The target is a protein-tyrosine-phosphatase from the PVC group.

Target sequence: MKPQPKQILFVCTGNTCRSPMAEYILRARLGPDPAWQVASAGVAAAKGFPASATAIQVCNELNVDLRPHRSQPVSRELLAASRWIIAMTAGHRDHLVQLYPPTAPRIRLLKSFGFSEGFGDIPDPIGGAVEVYRTVRNQIESALSDLILFLMEQDGRRESGKEHKQ

Starting binder: MSLLEELLKAMEEHDNPNEIMRLLYLAVRRGELTVEEARRLARIAREAYKYGDREEAVRRAREIIESR

Computed backbone of the complex, before any changes:
């Protein structure tokens, strides 16, 4: 039986702003041959809602199309399927640990992957002007660059026995 | 054109940061870059995208690639 791709799960509150932006930007940066599947969910999300219009707008500026996104709640099944669970804030992390304690070793904050000082939360843009959404998107984008470098180190394909014939 | 040549071209054009990161990821997977080299190149690309000095970014990236 073939091994399944490893999954990265982004978690925020409603799964209509921060975590869908992270999901779609990362998927675009990994490209069409992903060692990783990407998903997102919310700790207080209803199922089936699109990303906010402003989140869609600011991601379109990066040529990342959020329109296909539909919100979903965090579930035991999503968590069990996920190699890494990436929380937008310490509050989201703490909430997940409280509700699903065995997942704690696999939870990381999105801003924790950098080598620079200044770890922190990704702020909630809800209620803000479009420029607040752009600032949040830029923070997500920057943190995702560091996450990708972390995934490169976790991905054994760099050192795999696969031949160059591909 | 090699992946590293595609990377330098993408950085020169300031095309799309998603494309630059994708090329770096692919180059590491193919063994054409180490993770450390990719991290340095990603930092250069991120700074050029944010501050707009593409010619200097390409020059610095080329030096890293050619010093290997």
């Amino acid at each position: 039986m073939k091994p399944q791709p490893k999954q990265i799960l982004f978690v925020c509150t409603g799964n209509t702003c921060r975590s869908p932006m992270a999901e779609y930007i990362l998927r675009a940066r990994l490209g069409p041959d992903p060692a990783w599947q990407v998903a997102s969910a919310g700790v207080a999300a209803a199922k089936g809602f699109p990303a906010s219009a402003t989140a869609i707008q600011v991601c379109n500026e990066l040529n990342v199309d959020l329109r296909p996104h539909r919100s979903q709640p965090v579930s035991r099944e999503l968590l069990a399927a996920s190699r890494w669970i990436i929380a937008m804030t310490a509050g989201h992390r703490d909430h997940l640990v409280q509700l699903y304690p065995p997942t704690a070793p696999r939870i990381r904050l999105l801003k924790s992957f950098g080598f620079s000082e200044g770890f922190g939360d990704i702020p909630d843009p809800i209620g803000g002007a479009v420029e607040v959404y752009r600032t949040v998107r830029n923070q997500i984008e920057s943190a995702l660059s560091d996450l990708i470098l972390f995934l490169m180190e976790q991905d054994g394909r760099r050192e795999s026995g696969k031949e160059h014939k591909q | 054109m090699s992946l590293l040549e595609e990377l330098l071209k993408a950085m020169e054009e300031h095309d799309n940061p998603n494309e630059i990161m994708r090329l770096l990821y692919l180059a590491v997977r193919r063994g054409e870059l180490t993770v450390e080299e990719a991290r340095r190149l990603a930092r250069i690309a991120r700074e050029a995208y944010k501050y707009g000095d593409r010619e200097e970014a390409v020059r610095r990236a080329r030096e890293i690639i050619e010093s290997r």

All structures and changes in binding described here were predicted by a computational model, and none was measured.

## Round 1

Pro17Lys/Tyr25Arg/Arg39Met altered the binder's second and third helices. The starting design had no reliable placement on the target, so the old residues had no known partners. The combination was predicted to weaken binding and was dropped. It too lacked a dependable pose, leaving no structural explanation.

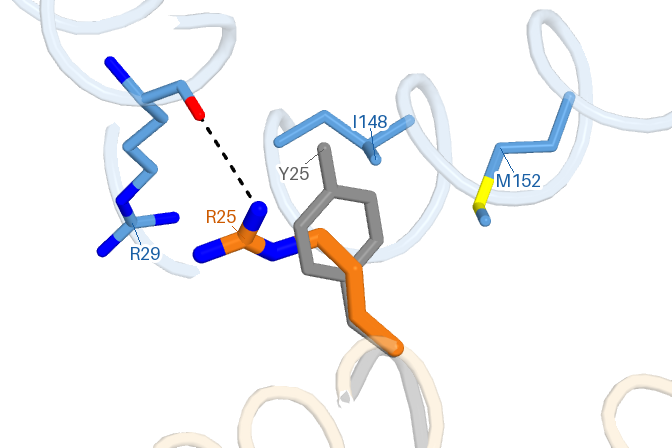
Tyr25Arg near target Arg29, Ile148 and Met152, with the old binder laid onto the new pose, the old side chain gray, the new one orange and target residues blue. Here and below, any dashes link polar atoms that lie close in one sampled model; the description keeps to bonds found in a majority of the models.

## Round 2

Arg29Tyr put an aromatic ring in helix 2 of the starting design, where the arginine's contacts were likewise unknown. Predicted binding weakened, and the arginine stayed. The model could not place this variant with confidence either.

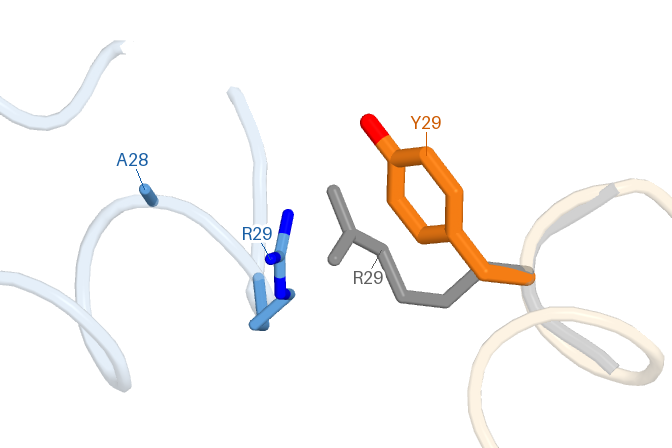
Arg29Tyr near target Ala28 and Arg29, with the old binder overlaid on the new pose.

## Round 3

Pro17Met replaced a proline, still without assignable contacts, at the beginning of helix 2. It was predicted to strengthen binding and became the best design so far. The binder now had a credible pose, with Met17 grazing target Arg29 and Glu141. Such light contact hardly explained the gain, though methionine's flexibility and free backbone NH may have helped the helix end settle.

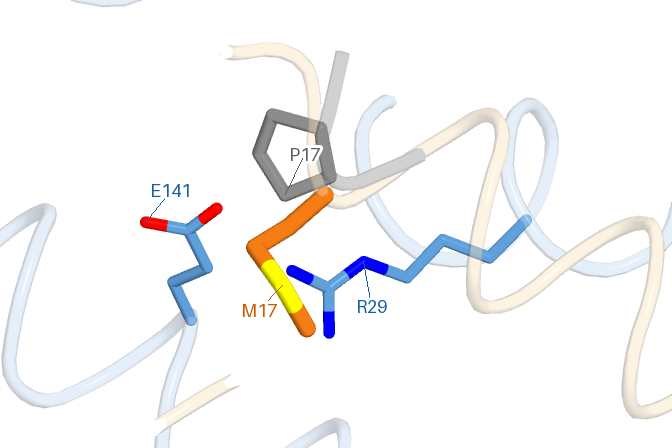
Pro17Met with target Arg29 and Glu141.

## Round 4

Ala42Thr enlarged a helix 3 residue that had no consistent contact with the target. The model predicted stronger binding, and the mutation joined Met17. Thr42 packed against target Leu149, probably because its branched side chain reached a hydrophobic surface that alanine could not.

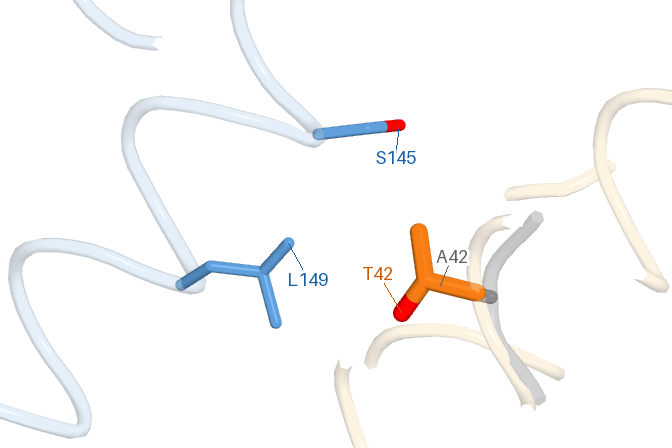
Ala42Thr with target Ser145 and Leu149.

## Round 5

Ala38Leu enlarged another helix 3 alanine, this one resting on target Met152. Predicted binding weakened sharply, so Ala38 remained. The leucine lay against target Leu149 instead, while binder Thr42 lost that contact and binder Tyr25 lost its hydrogen bond to target Asp155. The helices apparently fitted too closely here to accept extra bulk without shifting.

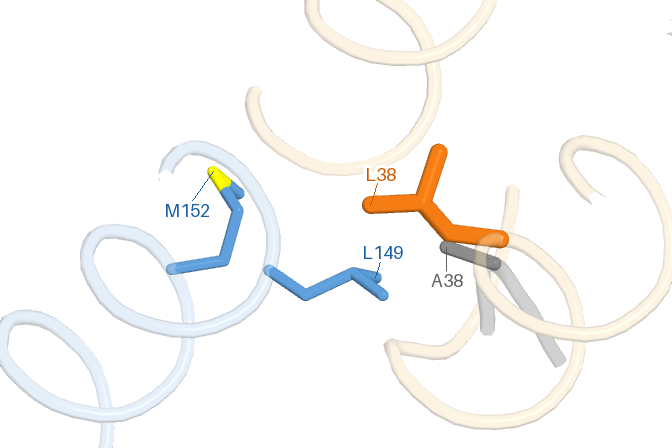
Ala38Leu with target Leu149 and Met152.

## Round 6

Next came Asn16Asp/Arg22Lys/Leu24Tyr. The binder's loop residue Asn16 had no stable partner, Arg22 lay against target Arg29 and Gly31, and Leu24 just brushed target Met152. The set was predicted to weaken binding greatly and was discarded. No trustworthy pose remained. Lost arginine packing or crowding by tyrosine could have contributed, but the effects were inseparable.

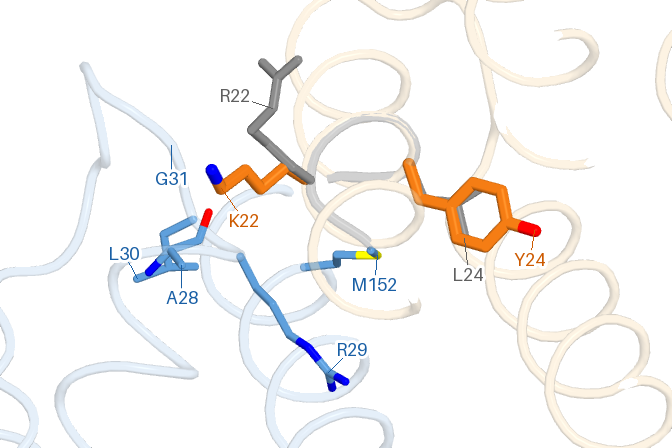
Arg22Lys/Leu24Tyr near target Arg29, Gly31 and Met152, with the variant laid onto the earlier design's pose.

## Round 7

Asn16Glu/Asn18Phe/Arg46Thr changed the same loop residue and two polar contacts. Binder Asn18 packed against and hydrogen-bonded to target Arg29 and also bonded to the backbone of target Leu62; binder Arg46 formed a salt bridge with target Asp146. Much weaker binding was predicted, and nothing was kept. The pose became uncertain, plausibly because phenylalanine could not supply asparagine's hydrogen bonds, although the other mutations may have shared the cost.

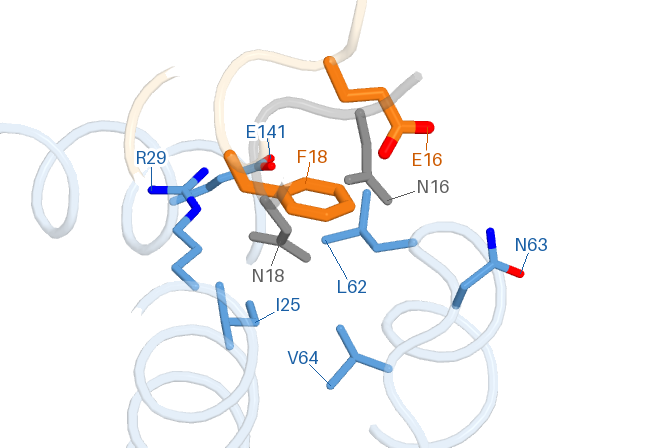
Asn16Glu/Asn18Phe with target Arg29, Leu62 and Glu141.

## Round 8

In Tyr25Ala/Ala38Glu/Tyr49Phe, the most connected residue was binder Tyr25, which sat against target Leu30, Ile148 and Met152 and hydrogen-bonded to Asp155. Binder Ala38 also touched Met152, while Tyr49 skimmed target Glu141. The variant was rejected, with a large predicted weakening of binding. It had no reliable pose. Removing the ring and putting a charge beside Met152 were both likely liabilities on this hydrophobic patch.

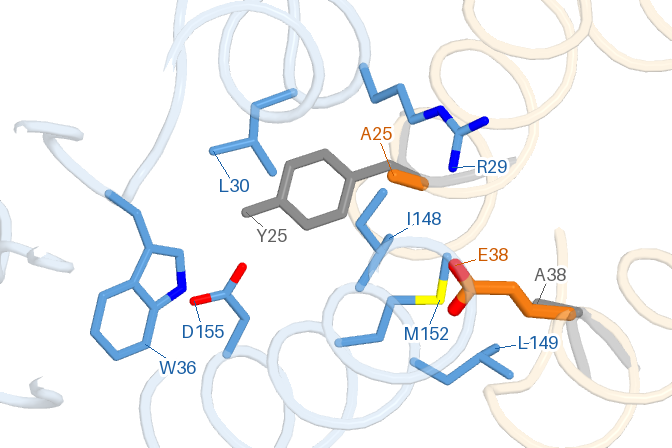
Tyr25Ala/Ala38Glu near target Leu30, Ile148, Met152 and Asp155, with the variant superposed on the earlier design's pose.

## Round 9

Arg29Phe replaced the binder arginine that hydrogen-bonded to the backbone of target Asp33. This was predicted to weaken binding and was not adopted. Phe29 found no lasting contact. Together with the tyrosine in round 2, it suggested that a long, flexible hydrogen-bond donor suited this target loop better than a ring.

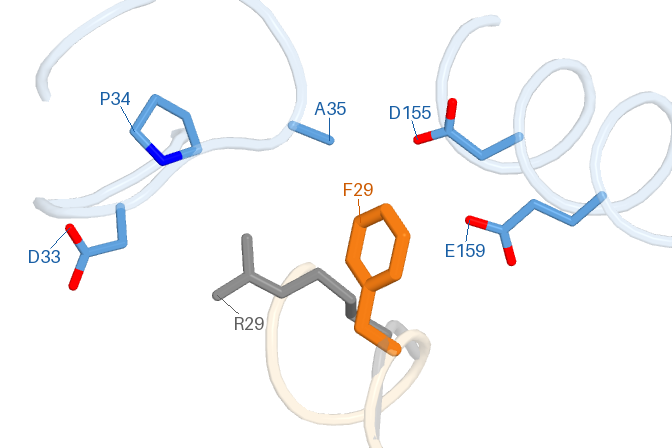
Arg29Phe with target Asp33, Pro34 and Ala35.

## Round 10

Met17Pro/Met21Ile/Thr42Ala reversed both accepted mutations and added a β-branched residue. Binder Met17 had lightly touched target Arg29, Glu141 and Ser145, Met21 had packed against Arg29, Ser145 and Ile148, and Thr42 against Leu149. Binding weakened greatly in the prediction, and the best design so far stood. The pose was again unresolved. The reversals could have accounted for this, so isoleucine's own effect remained unknown.

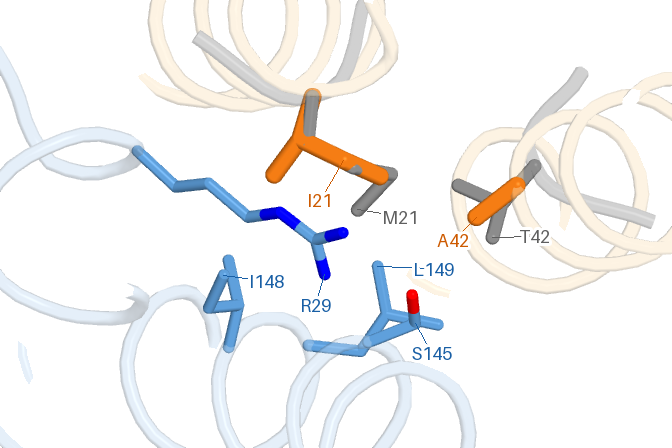
Met21Ile/Thr42Ala with target Arg29, Ser145, Ile148 and Leu149.

## Round 11

Met17Pro/Asn18Gly/Arg46Asp removed the lightly touching methionine, the asparagine bonded to target Arg29 and Leu62, and the arginine paired with target Asp146. These mutations were predicted to weaken binding and were set aside. A pose survived, with binder Pro17 grazing target Arg29 and Glu141, Gly18 only brushing Arg29, and Asp46 making no persistent contact. Lost hydrogen bonds and a negative charge near Asp146 were both plausible costs.

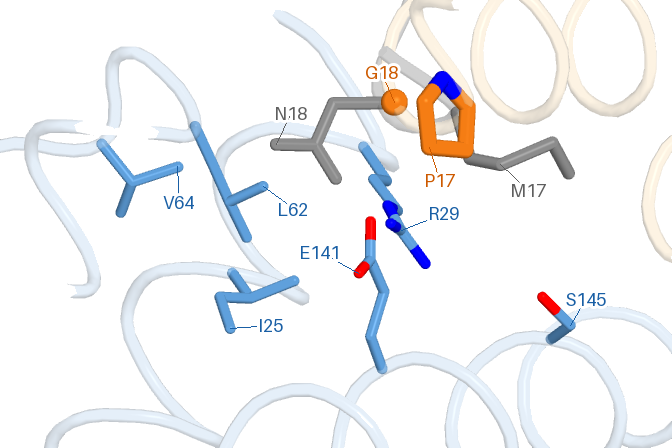
Met17Pro/Asn18Gly with target Arg29, Leu62 and Glu141.

## Round 12

Met11Ile/Ala27Leu/Ala45Gly changed a residue in each of the binder's first three helices, none in regular contact with the target. The model predicted that together they would strengthen binding, and all were carried forward. The new residues made no steady contacts either, so the interface did not explain the gain. Altered packing within the binder was one possibility.

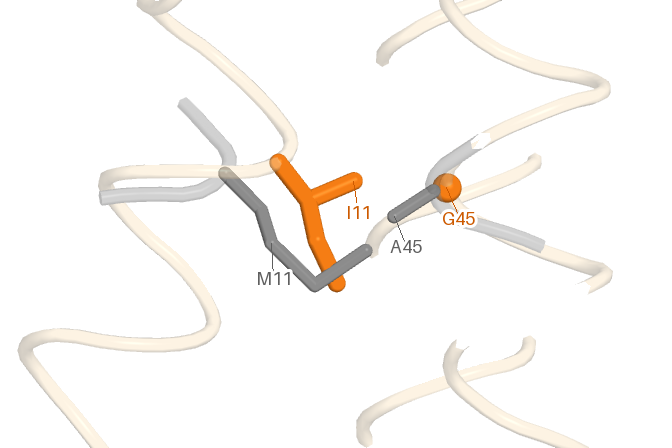
Met11Ile/Ala45Gly, with no target residue close enough to draw.

## Round 13

Glu37Asp shortened an acidic side chain in helix 3 that did not engage the target. Predicted binding was essentially unchanged, and Glu37 was retained. Aspartate also stayed clear of the target and preserved the charge, which probably explained the indifference.

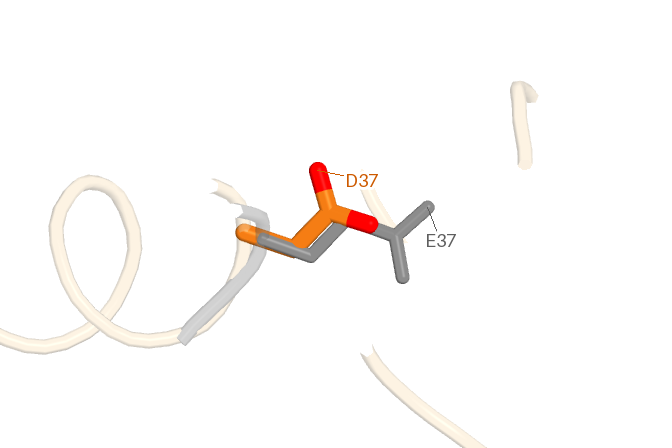
Glu37Asp, with no target residue near enough to show.

## Round 14

Leu24Tyr/Tyr25Phe/Ala38Leu altered the binder residues around target Met152. Leu24 grazed it, Ala38 rested on it, and Tyr25 covered it along with Leu30 and Ile148 while bonding to Asp155. The trio was predicted to weaken binding severely and went no further. The binder could no longer be placed reliably. Phenylalanine lacked the hydroxyl for Asp155, but Ala38Leu had already been very costly alone, so the hydroxyl's worth could not be judged.

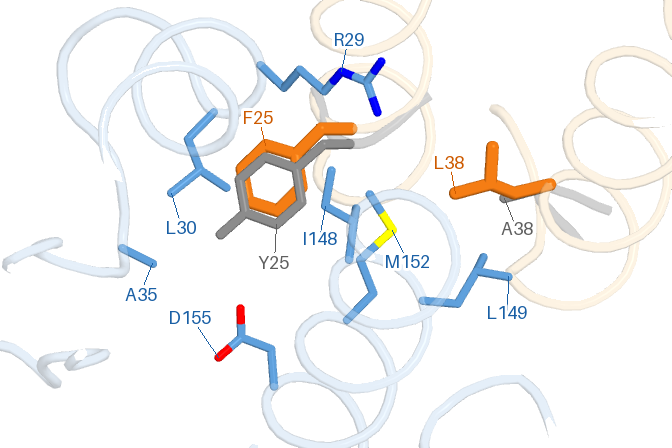
Tyr25Phe/Ala38Leu with target Leu30, Ile148, Met152 and Asp155.

## Round 15

Met21Ser/Val35Phe/Arg46Thr spanned both contacting helices. Binder Met21 lay against target Arg29, Ser145 and Ile148, and Val35 against Met152 and Glu153; Arg46 paired with Asp146 and hydrogen-bonded to the Ser142 backbone. A steep weakening of predicted binding ruled the variant out.

Ser21 retained only target Arg29, Phe35 packed against Leu149 and Glu153, and Thr46 just reached Ser145. Binder Ala38 also lost target Met152, and binder Arg39 lost its salt bridge to Glu153. Serine probably left a gap while phenylalanine displaced helix 3, though neither was tested alone.

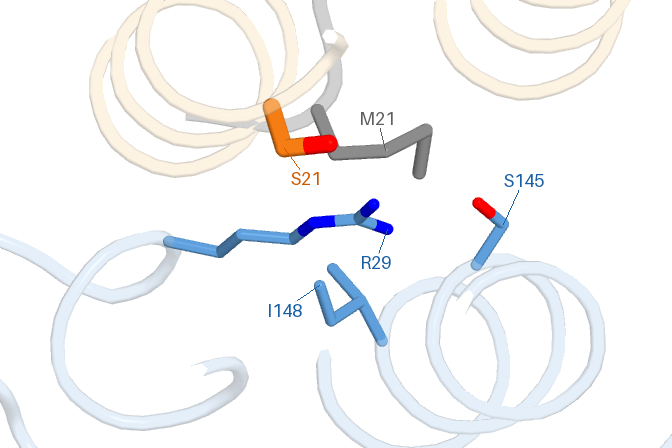
Met21Ser with target Arg29, Ser145 and Ile148.

## Round 16

Glu6Gln/Arg46Gln/Arg62Lys combined changes at binder positions 6 and 62, neither engaged with the target, with replacement of the arginine bonded to target Ser142 and Asp146. Binding was predicted to strengthen, and the set was kept.

Gln46 only brushed target Ser142 and Ser145, but binder Arg43, one helical turn away, took over the salt bridge to Asp146. That exchange may have offset the loss of Arg46. Gln6 and Lys62 stayed off the interface, and no single mutation could be credited.

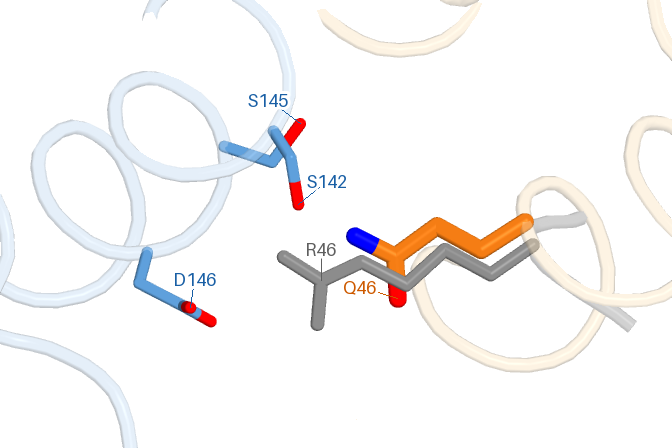
Arg46Gln with target Ser142, Ser145 and Asp146.

## The resulting design

The best design overall came from round 16 and carried Glu6Gln/Met11Ile/Pro17Met/Ala27Leu/Ala42Thr/Ala45Gly/Arg46Gln/Arg62Lys. It had a confidently modelled interface and was predicted to bind far more strongly than the start.

Final binder: MSLLEQLLKAIEEHDNMNEIMRLLYLLVRRGELTVEEARRLTRIGQEAYKYGDREEAVRRAKEIIESR

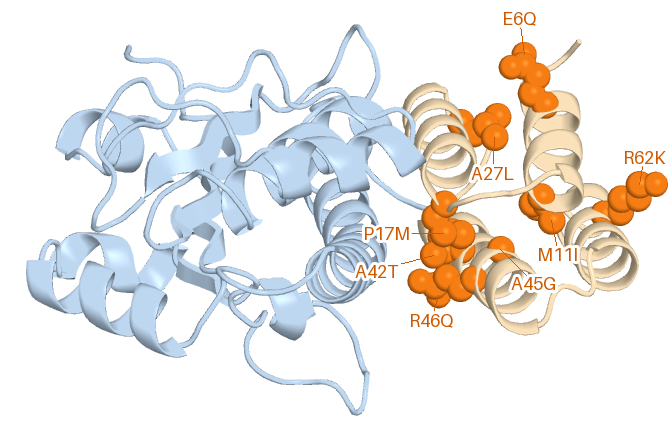
The whole complex, with the target pale blue, the binder pale orange and side chains that differ from the start as orange spheres.

## What this target wants

The predictions favored two binder helices covering the hydrophobic patch of target Leu30, Ile148, Leu149 and Met152. Helix 2 supplied a long nonpolar Met21, an aromatic Tyr25 whose hydroxyl reached target Asp155, and Val28 against Met152. Helix 3 fitted with compact side chains: Val35 and Ala38 against Met152, and Thr42 against Leu149.

Polar contacts bordered that patch. Binder Asn18 bonded to target Arg29 and the Leu62 backbone, and binder Arg29 to the Asp33 backbone, while binder Arg39 and Arg43 paired with target Glu153 and Asp146. Binder Asn16 added packing on Leu62, and Arg22 on target Arg29 and Gly31. Methionine was favored over proline at binder position 17, where the final backbone hydrogen-bonded to target Glu141.

The clearest things to avoid, by these predictions, were bulk at binder position 38 and aromatic rings at 29. Shrinking Met21 or Tyr25, enlarging Leu24 or Val35, and replacing Asn18 also looked unfavorable, but only on evidence from combined mutations. Arg46 could be given up in the design where another arginine reached target Asp146.